A phenylalanine on a strand of 50S ribosomal protein L35Ae, from Nitrososphaerota, marks the site studied here, where nonpolar side chains mix with basic ones. The binder is a nanobody (VHH).

Target sequence: MLRGFISSKRYKTSGKNKAVREYIVSFPGIDSVDKARLLIGKHVEYRDGDLKIKGSIIATHGVRGKVRVRFRKGLPGELDPTKVFLQLNGDLIRSLQLETPSS

Starting nanobody: AVQLQASGGGFVQPGGSLRLSCAASGFTFGRSYDNWFRQAPGKEREFVSEISSTGDEIYYADSVKGRFTISRDNSKNTVYLQMNSLRAEDTATYYCAKYVWDPSTKDVDEYWGQGTQVTVSS

A model of the two together, with the target as the first chain:
């Protein structure tokens, strides 16, 4: 399980859809677009006490390895930005290792 | 600024034990999370364990669960990794990292220590 951190710069849809279900998230060690791209489609969960809200990584964001996450429900207004979690397993770890361009 | 120093590595036979330490110098304000990662020669870095600054959130990679124990001593600003039942595949350079949440900037700062070598060989 890898802890992620919600950026204060939430993804903000213009005008029509004021959904607060999309957030910019960084994960430790994911510092490039190539690494972030491997996370697209993976599942995450916001976990704060008894509150558990599932989401998925839908896109890369910027060039420093951040990702855009869309949750199934809106997160609380006073969310804890440290409570997003990505399940790490052998397949994900191998994918990050095999597809990174660094040596 | 925070500086991390990892230590406690060495040579050990299979089935043996080592205790790694990650001493932090400098102060951080706010919530933090301390991680161990490892990297074997020719491989990418992999997650080993994490502990929160309060000690109440602890996570392990499946490959080390039941054999490794992460702990902290806040009076010494030090995080430990107790490694038991060591195997050849645990041979790697072990790195500690600290992630500090800054509520004023709403961002996270990453700090990395230099590695300490663990070699498990008969």
């Amino acid at each position: 399980m890898l802890r992620g951190f919600i950026s204060s710069k939430r993804y903000k849809t213009s005008g029509k859809n004021k959904a607060v279900r999309e957030y910019i998230v960084s994960f430790p060690g994911i510092d490039s677009v190539d690494k972030a791209r491997l996370l697209i489609g993976k599942h995450v969960e916001y976990r704060d006490g008894d509150l558990k809200i599932k989401g998925s990584i839908i896109a890369t964001h910027g060039v420093r390895g951040k990702v855009r996450v869309r949750f199934r429900k809106g997160l609380p207004g006073e969310l804890d930005p440290t409570k997003v979690f990505l399940q790490l397993n052998g397949d994900l770890i191998r994918s990050l290792q095999l597809e990174t361009p660094s040596s | 600024a925070v500086q991390l120093q990892a230590s406690g590595g060495g040579f050990v036979q299979p089935g043996g034990s080592l205790r790694l330490s990650c001493a932090a110098s400098g102060f951080t304000f706010g919530r933090s999370y301390d991680n161990w990662f490892r990297q074997a020669p020719g491989k990418e870095r992999e997650f080993v364990s994490e502990i929160s600054s309060t000690g109440d959130e602890i996570y392990y990679a499946d490959s080390v669960k039941g054999r490794f124990t992460i702990s902290r001593d806040n009076s010494k600003n030090t995080v430990y990794l107790q490694m038991n039942s060591l195997r050849a595949e645990d041979t790697a350079t072990y790195y500690c990292a600290k992630y500090v949440w800054d509520p004023s900037t709403k961002d996270v700062d990453e700090y990395w220590g230099q590695g300490t070598q663990v070699t498990v060989s008969s």

All structures and all shifts in binding come from computation, not experiment. Each design is compared with the parent sequence, the best one so far. Residues are numbered sequentially along each chain, not by an antibody scheme.

## Design 1: R31G

Problem: What happens when R31G strips a side chain from CDR1?

Solution: The mutation is predicted to diminish binding. R31 forms a salt bridge with target D80 and both hydrogen-bonds to and rests against target T82. The glycine variant cannot be placed reliably, so lost contact and a looser loop are only possible causes.

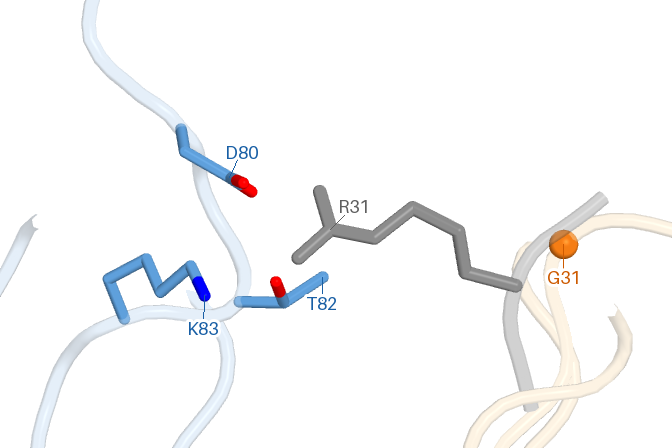
R31G near target D80, T82 and K83, with the old side chain gray, the new one orange and target residues blue. Dashes in these pictures mark polar contacts in a single prediction; the text follows the consensus of the predictions, so the two can differ.

## Design 2: Y99W

Problem: How does a larger ring in CDR3, Y99W, fare?

Solution: It brings a predicted gain and enters the parent sequence. Both rings lie against target F5 and P28, while binder K106 loses its contact with target S8. The indole may cover this nonpolar patch better than a hydroxyl-bearing ring.

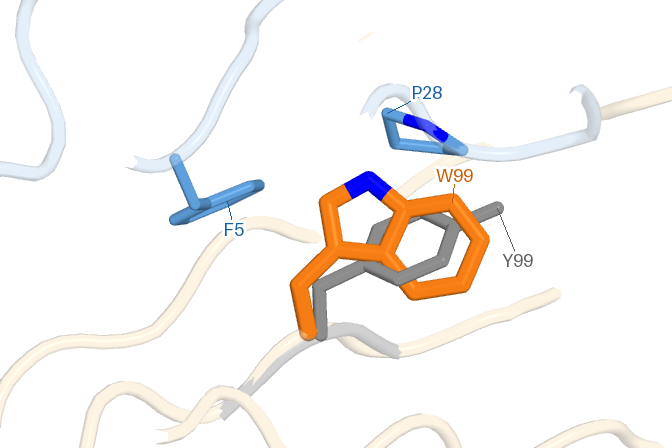
Y99W beside target F5 and P28.

## Design 3: Y33F

Problem: Y33F removes a hydroxyl from CDR1. What follows?

Solution: This is predicted to boost binding, and it is kept. The ring still meets target R3, F5 and T82, and the lost hydrogen bond to T82 appears dispensable. Elsewhere, binder E44 gains a salt bridge to target R94, and binder F47 and E110 reach target M1 and P28, respectively, suggesting a closer overall fit.

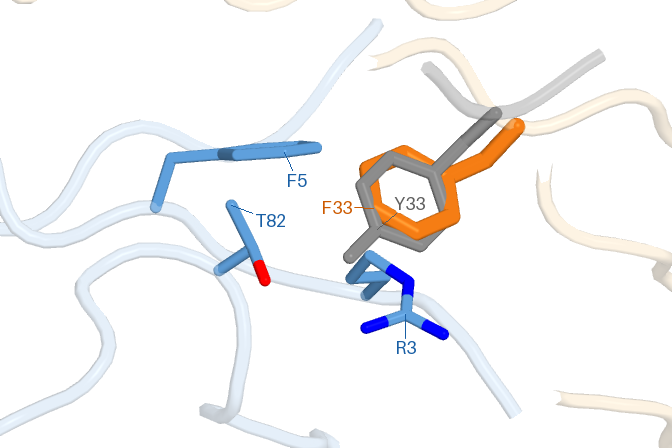
Y33F with target R3, F5 and T82.

## Design 4: E57H

Problem: What is the effect of E57H, which puts an imidazole in CDR2?

Solution: The result is a predicted loss. E57 forms salt bridges with target R3 and K83, whereas histidine makes only a hydrogen bond to K83. Losing the link to the arginine may be the cost.

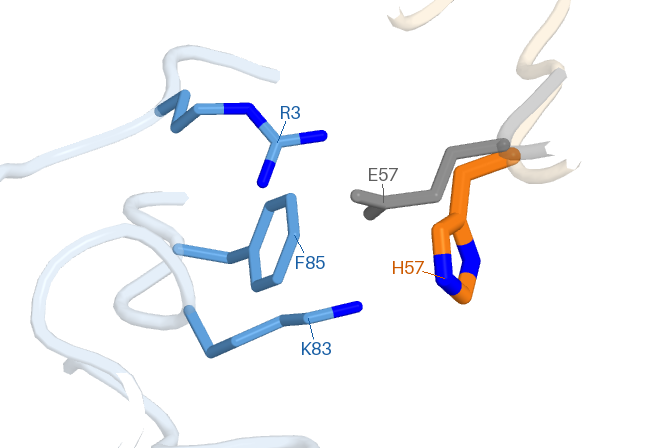
E57H near target R3, K83 and F85.

## Design 5: W99Y

Problem: With binder F33 in place, what does restoring tyrosine to CDR3, W99Y, do?

Solution: It is predicted to diminish binding sharply. In the current parent sequence, W99 touches target L2 as well as F5 and P28, and tyrosine misses L2. The links from binder E44 to target R94 and from binder F47 to target M1 also vanish, so the effect seems to spread across the interface.

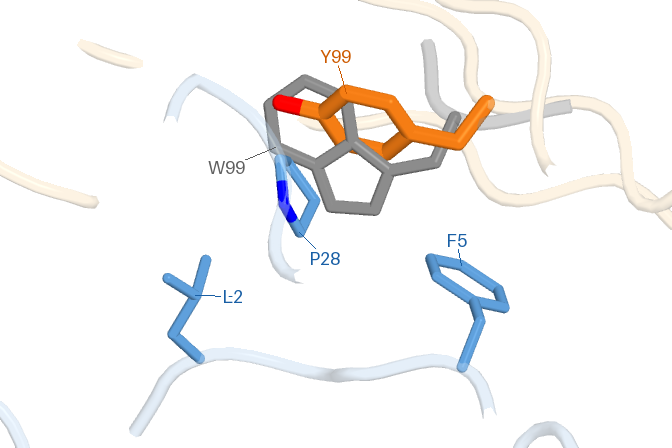
W99Y beside target L2, F5 and P28.

## Design 6: E50K

Problem: E50K reverses a charge in CDR2. How does the design compare?

Solution: It shows a large predicted loss. E50 makes a salt bridge with target R3, and a lysine would probably repel that arginine. The variant has no dependable modelled position in which to check this.

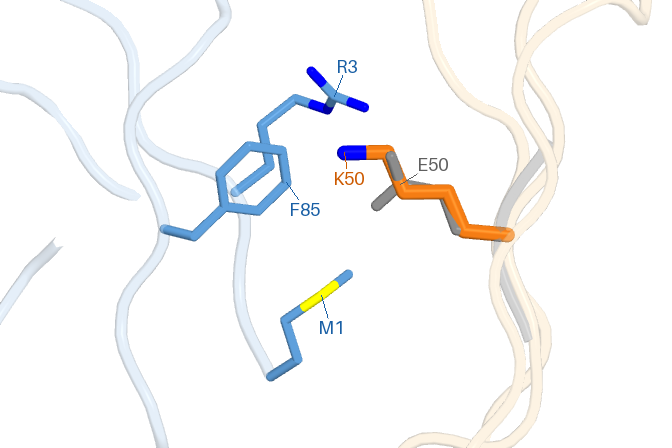
E50K laid onto the earlier design's pose, with target M1, R3 and F85.

## Design 7: W101M

Problem: What comes of trading a CDR3 ring for a flexible chain, W101M?

Solution: Binding is predicted to diminish greatly. Methionine touches the same target residues as tryptophan, F5, P81 and T82, but the nanobody shifts. The contacts alone do not explain the loss, though a broad, rigid ring may steady the complex.

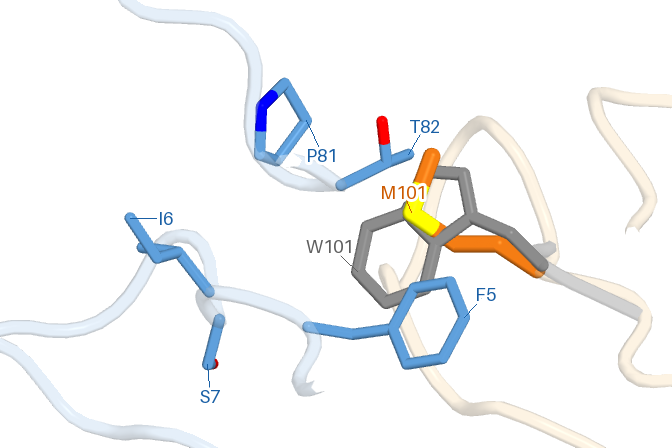
W101M among target F5, I6, S7, P81 and T82.

## Design 8: R31I

Problem: R31I places a branched, nonpolar residue in CDR1. What results?

Solution: Predicted binding is essentially unchanged, and R31 stays. Isoleucine still rests on target T82 but gives up the hydrogen bond to it and the salt bridge to target D80. It also removes a positive charge near target K83, which may compensate. Taken with R31G, this suggests that having a side chain matters more than its charge.

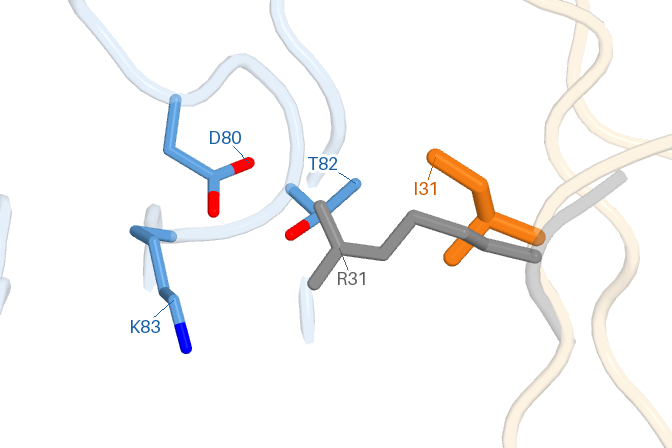
R31I near target D80, T82 and K83.

## Design 9: E50W

Problem: How does CDR2 respond to an aromatic residue, E50W?

Solution: A large predicted loss follows. The salt bridge to target R3 disappears and the nanobody docks differently, with tryptophan against target F5, S7 and P81 and hydrogen-bonded to the I6 backbone. Since lysine also fares badly, the acid probably helps set the binder's orientation.

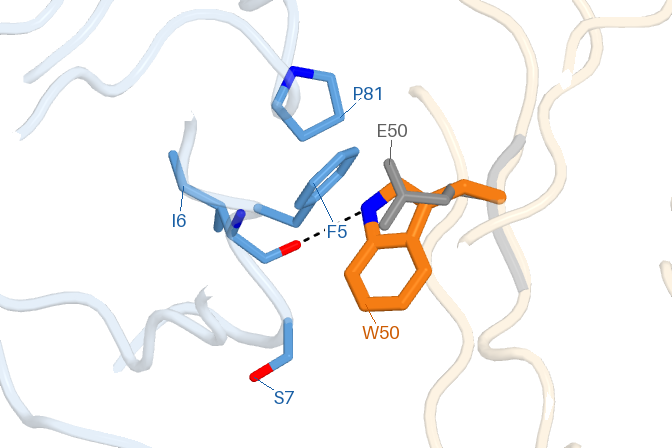
E50W with target F5, I6, S7 and P81, the old binder laid onto the new pose.

## Design 10: V108S

Problem: What does a small polar residue in CDR3, V108S, change?

Solution: It is predicted to diminish binding markedly. Serine, like valine, touches target F5, but binder E44 loses contact with target I93. A hydroxyl is probably a poorer partner for the phenyl ring than valine's methyl groups.

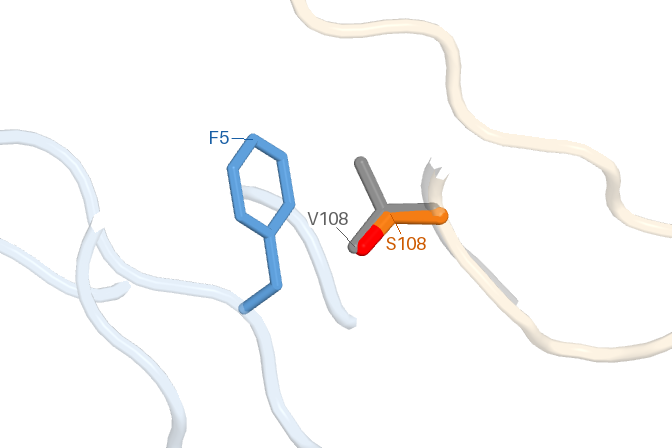
V108S beside target F5, the old binder laid onto the new pose.

## Design 11: E57S

Problem: E57S shortens and neutralizes a CDR2 side chain. What is expected?

Solution: Predicted binding holds about level, and the parent sequence retains E57. A hydrogen bond to target R3 replaces the salt bridges to R3 and K83. A polar link to that arginine, which histidine lacks, may be enough.

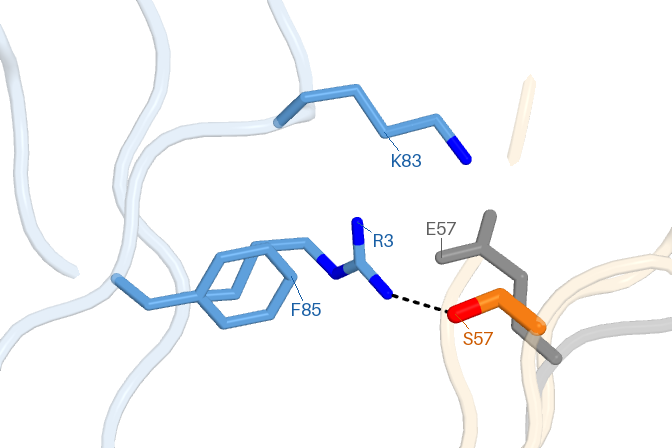
E57S with target R3, K83 and F85.

## Design 12: V108W

Problem: What happens when V108W adds bulk to CDR3?

Solution: The predicted loss is large. Valine sits against target F5, while the tryptophan variant yields no trustworthy arrangement of the complex. The ring may be too big, and together with V108S this points to a need for a compact, nonpolar residue.

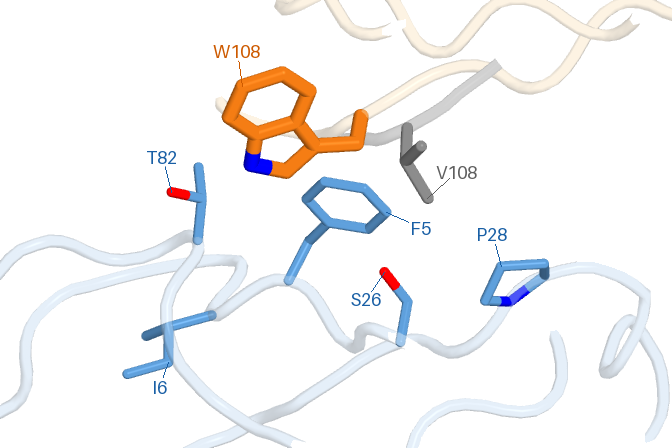
V108W among target F5, I6, S26, P28 and T82.

## Design 13: E57L

Problem: How does a hydrocarbon side chain in CDR2, E57L, compare?

Solution: Leucine is predicted to diminish binding. It loses the salt bridges to target R3 and K83 and only grazes the lysine. Binder R31 no longer sits near the like charge of target K83, but this seems not to offset losing the polar link to R3.

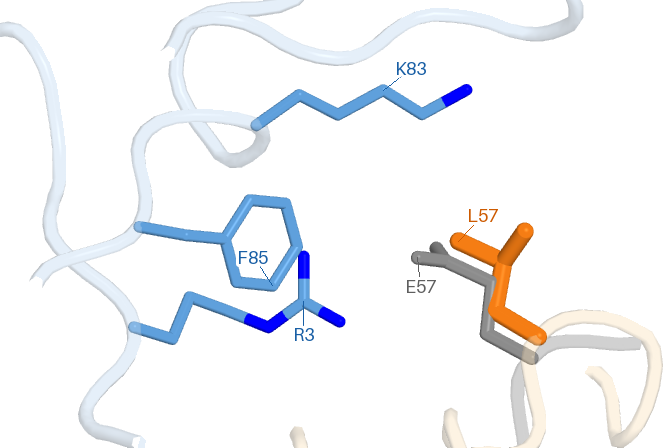
E57L near target R3, K83 and F85.

## Design 14: W99L

Problem: W99L swaps an aromatic CDR3 residue for an aliphatic one. What follows?

Solution: There is no appreciable predicted change, and W99 stays. Leucine keeps target F5 and P28 but not L2. The nanobody shifts, bringing its F37 onto target L2 and its E50 against target R3, while its E44 leaves target I93 and R94. These exchanges may balance, and nonpolar character seems to count for more here than a ring.

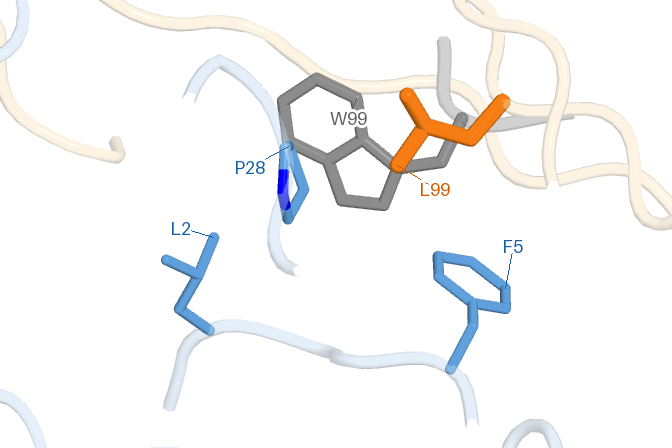
W99L beside target L2, F5 and P28.

## Design 15: E110D

Problem: What is the effect of shortening a CDR3 acid, E110D?

Solution: The mutation is predicted to boost binding and is carried forward. Either acid lies against target P28 and hydrogen-bonds to the backbone of target G29, so local contacts do not explain the gain. Binder E50 now touches target M1, and binder K106 adds a backbone hydrogen bond to target S7, perhaps because the shorter side chain lets the loops settle closer.

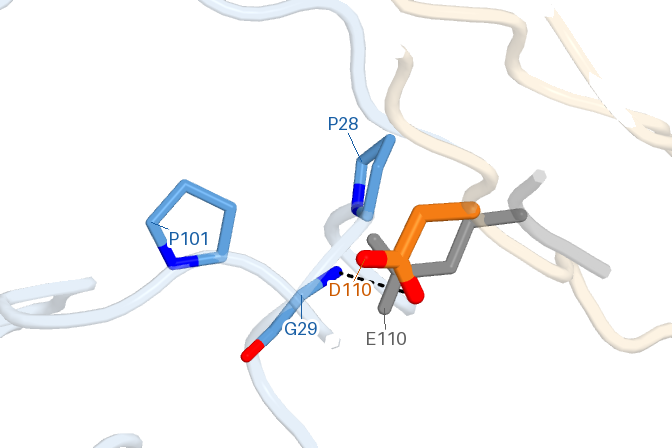
E110D with target P28, G29 and P101.

## Design 16: F33Q

Problem: F33Q puts an amide in CDR1. How does the design fare?

Solution: It suffers a steep predicted loss. F33 nestles against target R3, F5 and T82, and with glutamine the binder's placement is uncertain. A flexible polar chain probably cannot replace the ring's flat, nonpolar face.

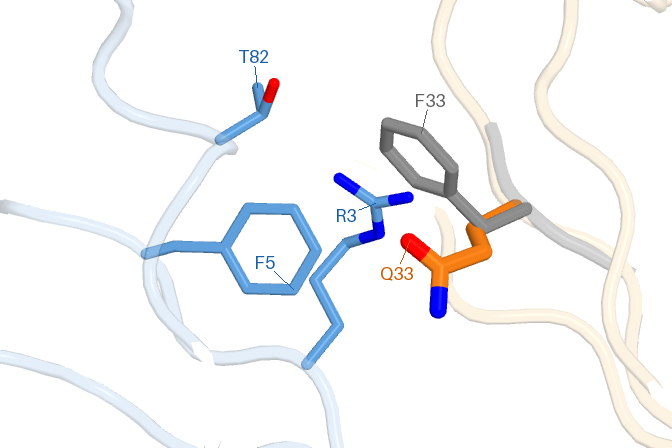
F33Q laid onto the earlier design's pose, with target R3, F5 and T82.

## Design 17: W101V

Problem: What does a short, branched residue in CDR3, W101V, do?

Solution: Valine gives a predicted loss. It keeps target F5 but falls short of P81 and T82, and binder K106 loses its backbone hydrogen bond to target S7. As with methionine, the missing breadth of tryptophan is a plausible cause.

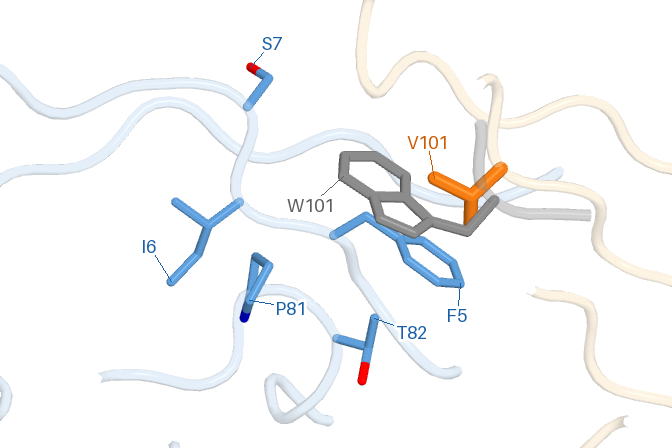
W101V among target F5, I6, S7, P81 and T82.

## What the target wants

The best-ranked sequence is design 15, which carries Y33F, Y99W and E110D and shows a large predicted gain over the start. Its interface is modelled with confidence.

Final nanobody: AVQLQASGGGFVQPGGSLRLSCAASGFTFGRSFDNWFRQAPGKEREFVSEISSTGDEIYYADSVKGRFTISRDNSKNTVYLQMNSLRAEDTATYYCAKWVWDPSTKDVDDYWGQGTQVTVSS

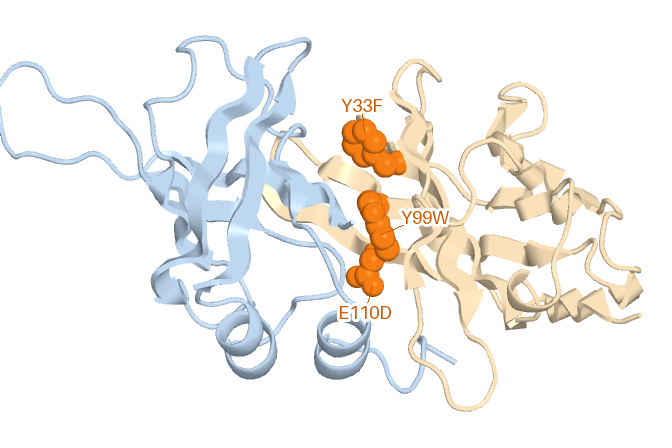
The whole final complex, with the target pale blue, the binder pale orange and the side chains that differ from the start as orange spheres.

The predictions favor a nonpolar cluster around target F5. On the binder, this means phenylalanine at 33, tryptophan at 101, a compact valine at 108 and tryptophan at 99, where leucine does about as well. They disfavor the hydroxyl or amide side chains tried at 33, 99 and 108, smaller residues at 101, and a bulky ring at 108.

Beside that cluster, the predictions favor polar partners for target R3: glutamate at binder position 50, and glutamate or serine at 57. Lysine and tryptophan at 50 carry large predicted losses, while histidine and leucine at 57 carry more moderate ones.

Elsewhere, binder position 31 does comparably with arginine or isoleucine against target T82, but less well with glycine. At binder position 110, next to target P28 and G29, the predictions favor aspartate over the longer glutamate.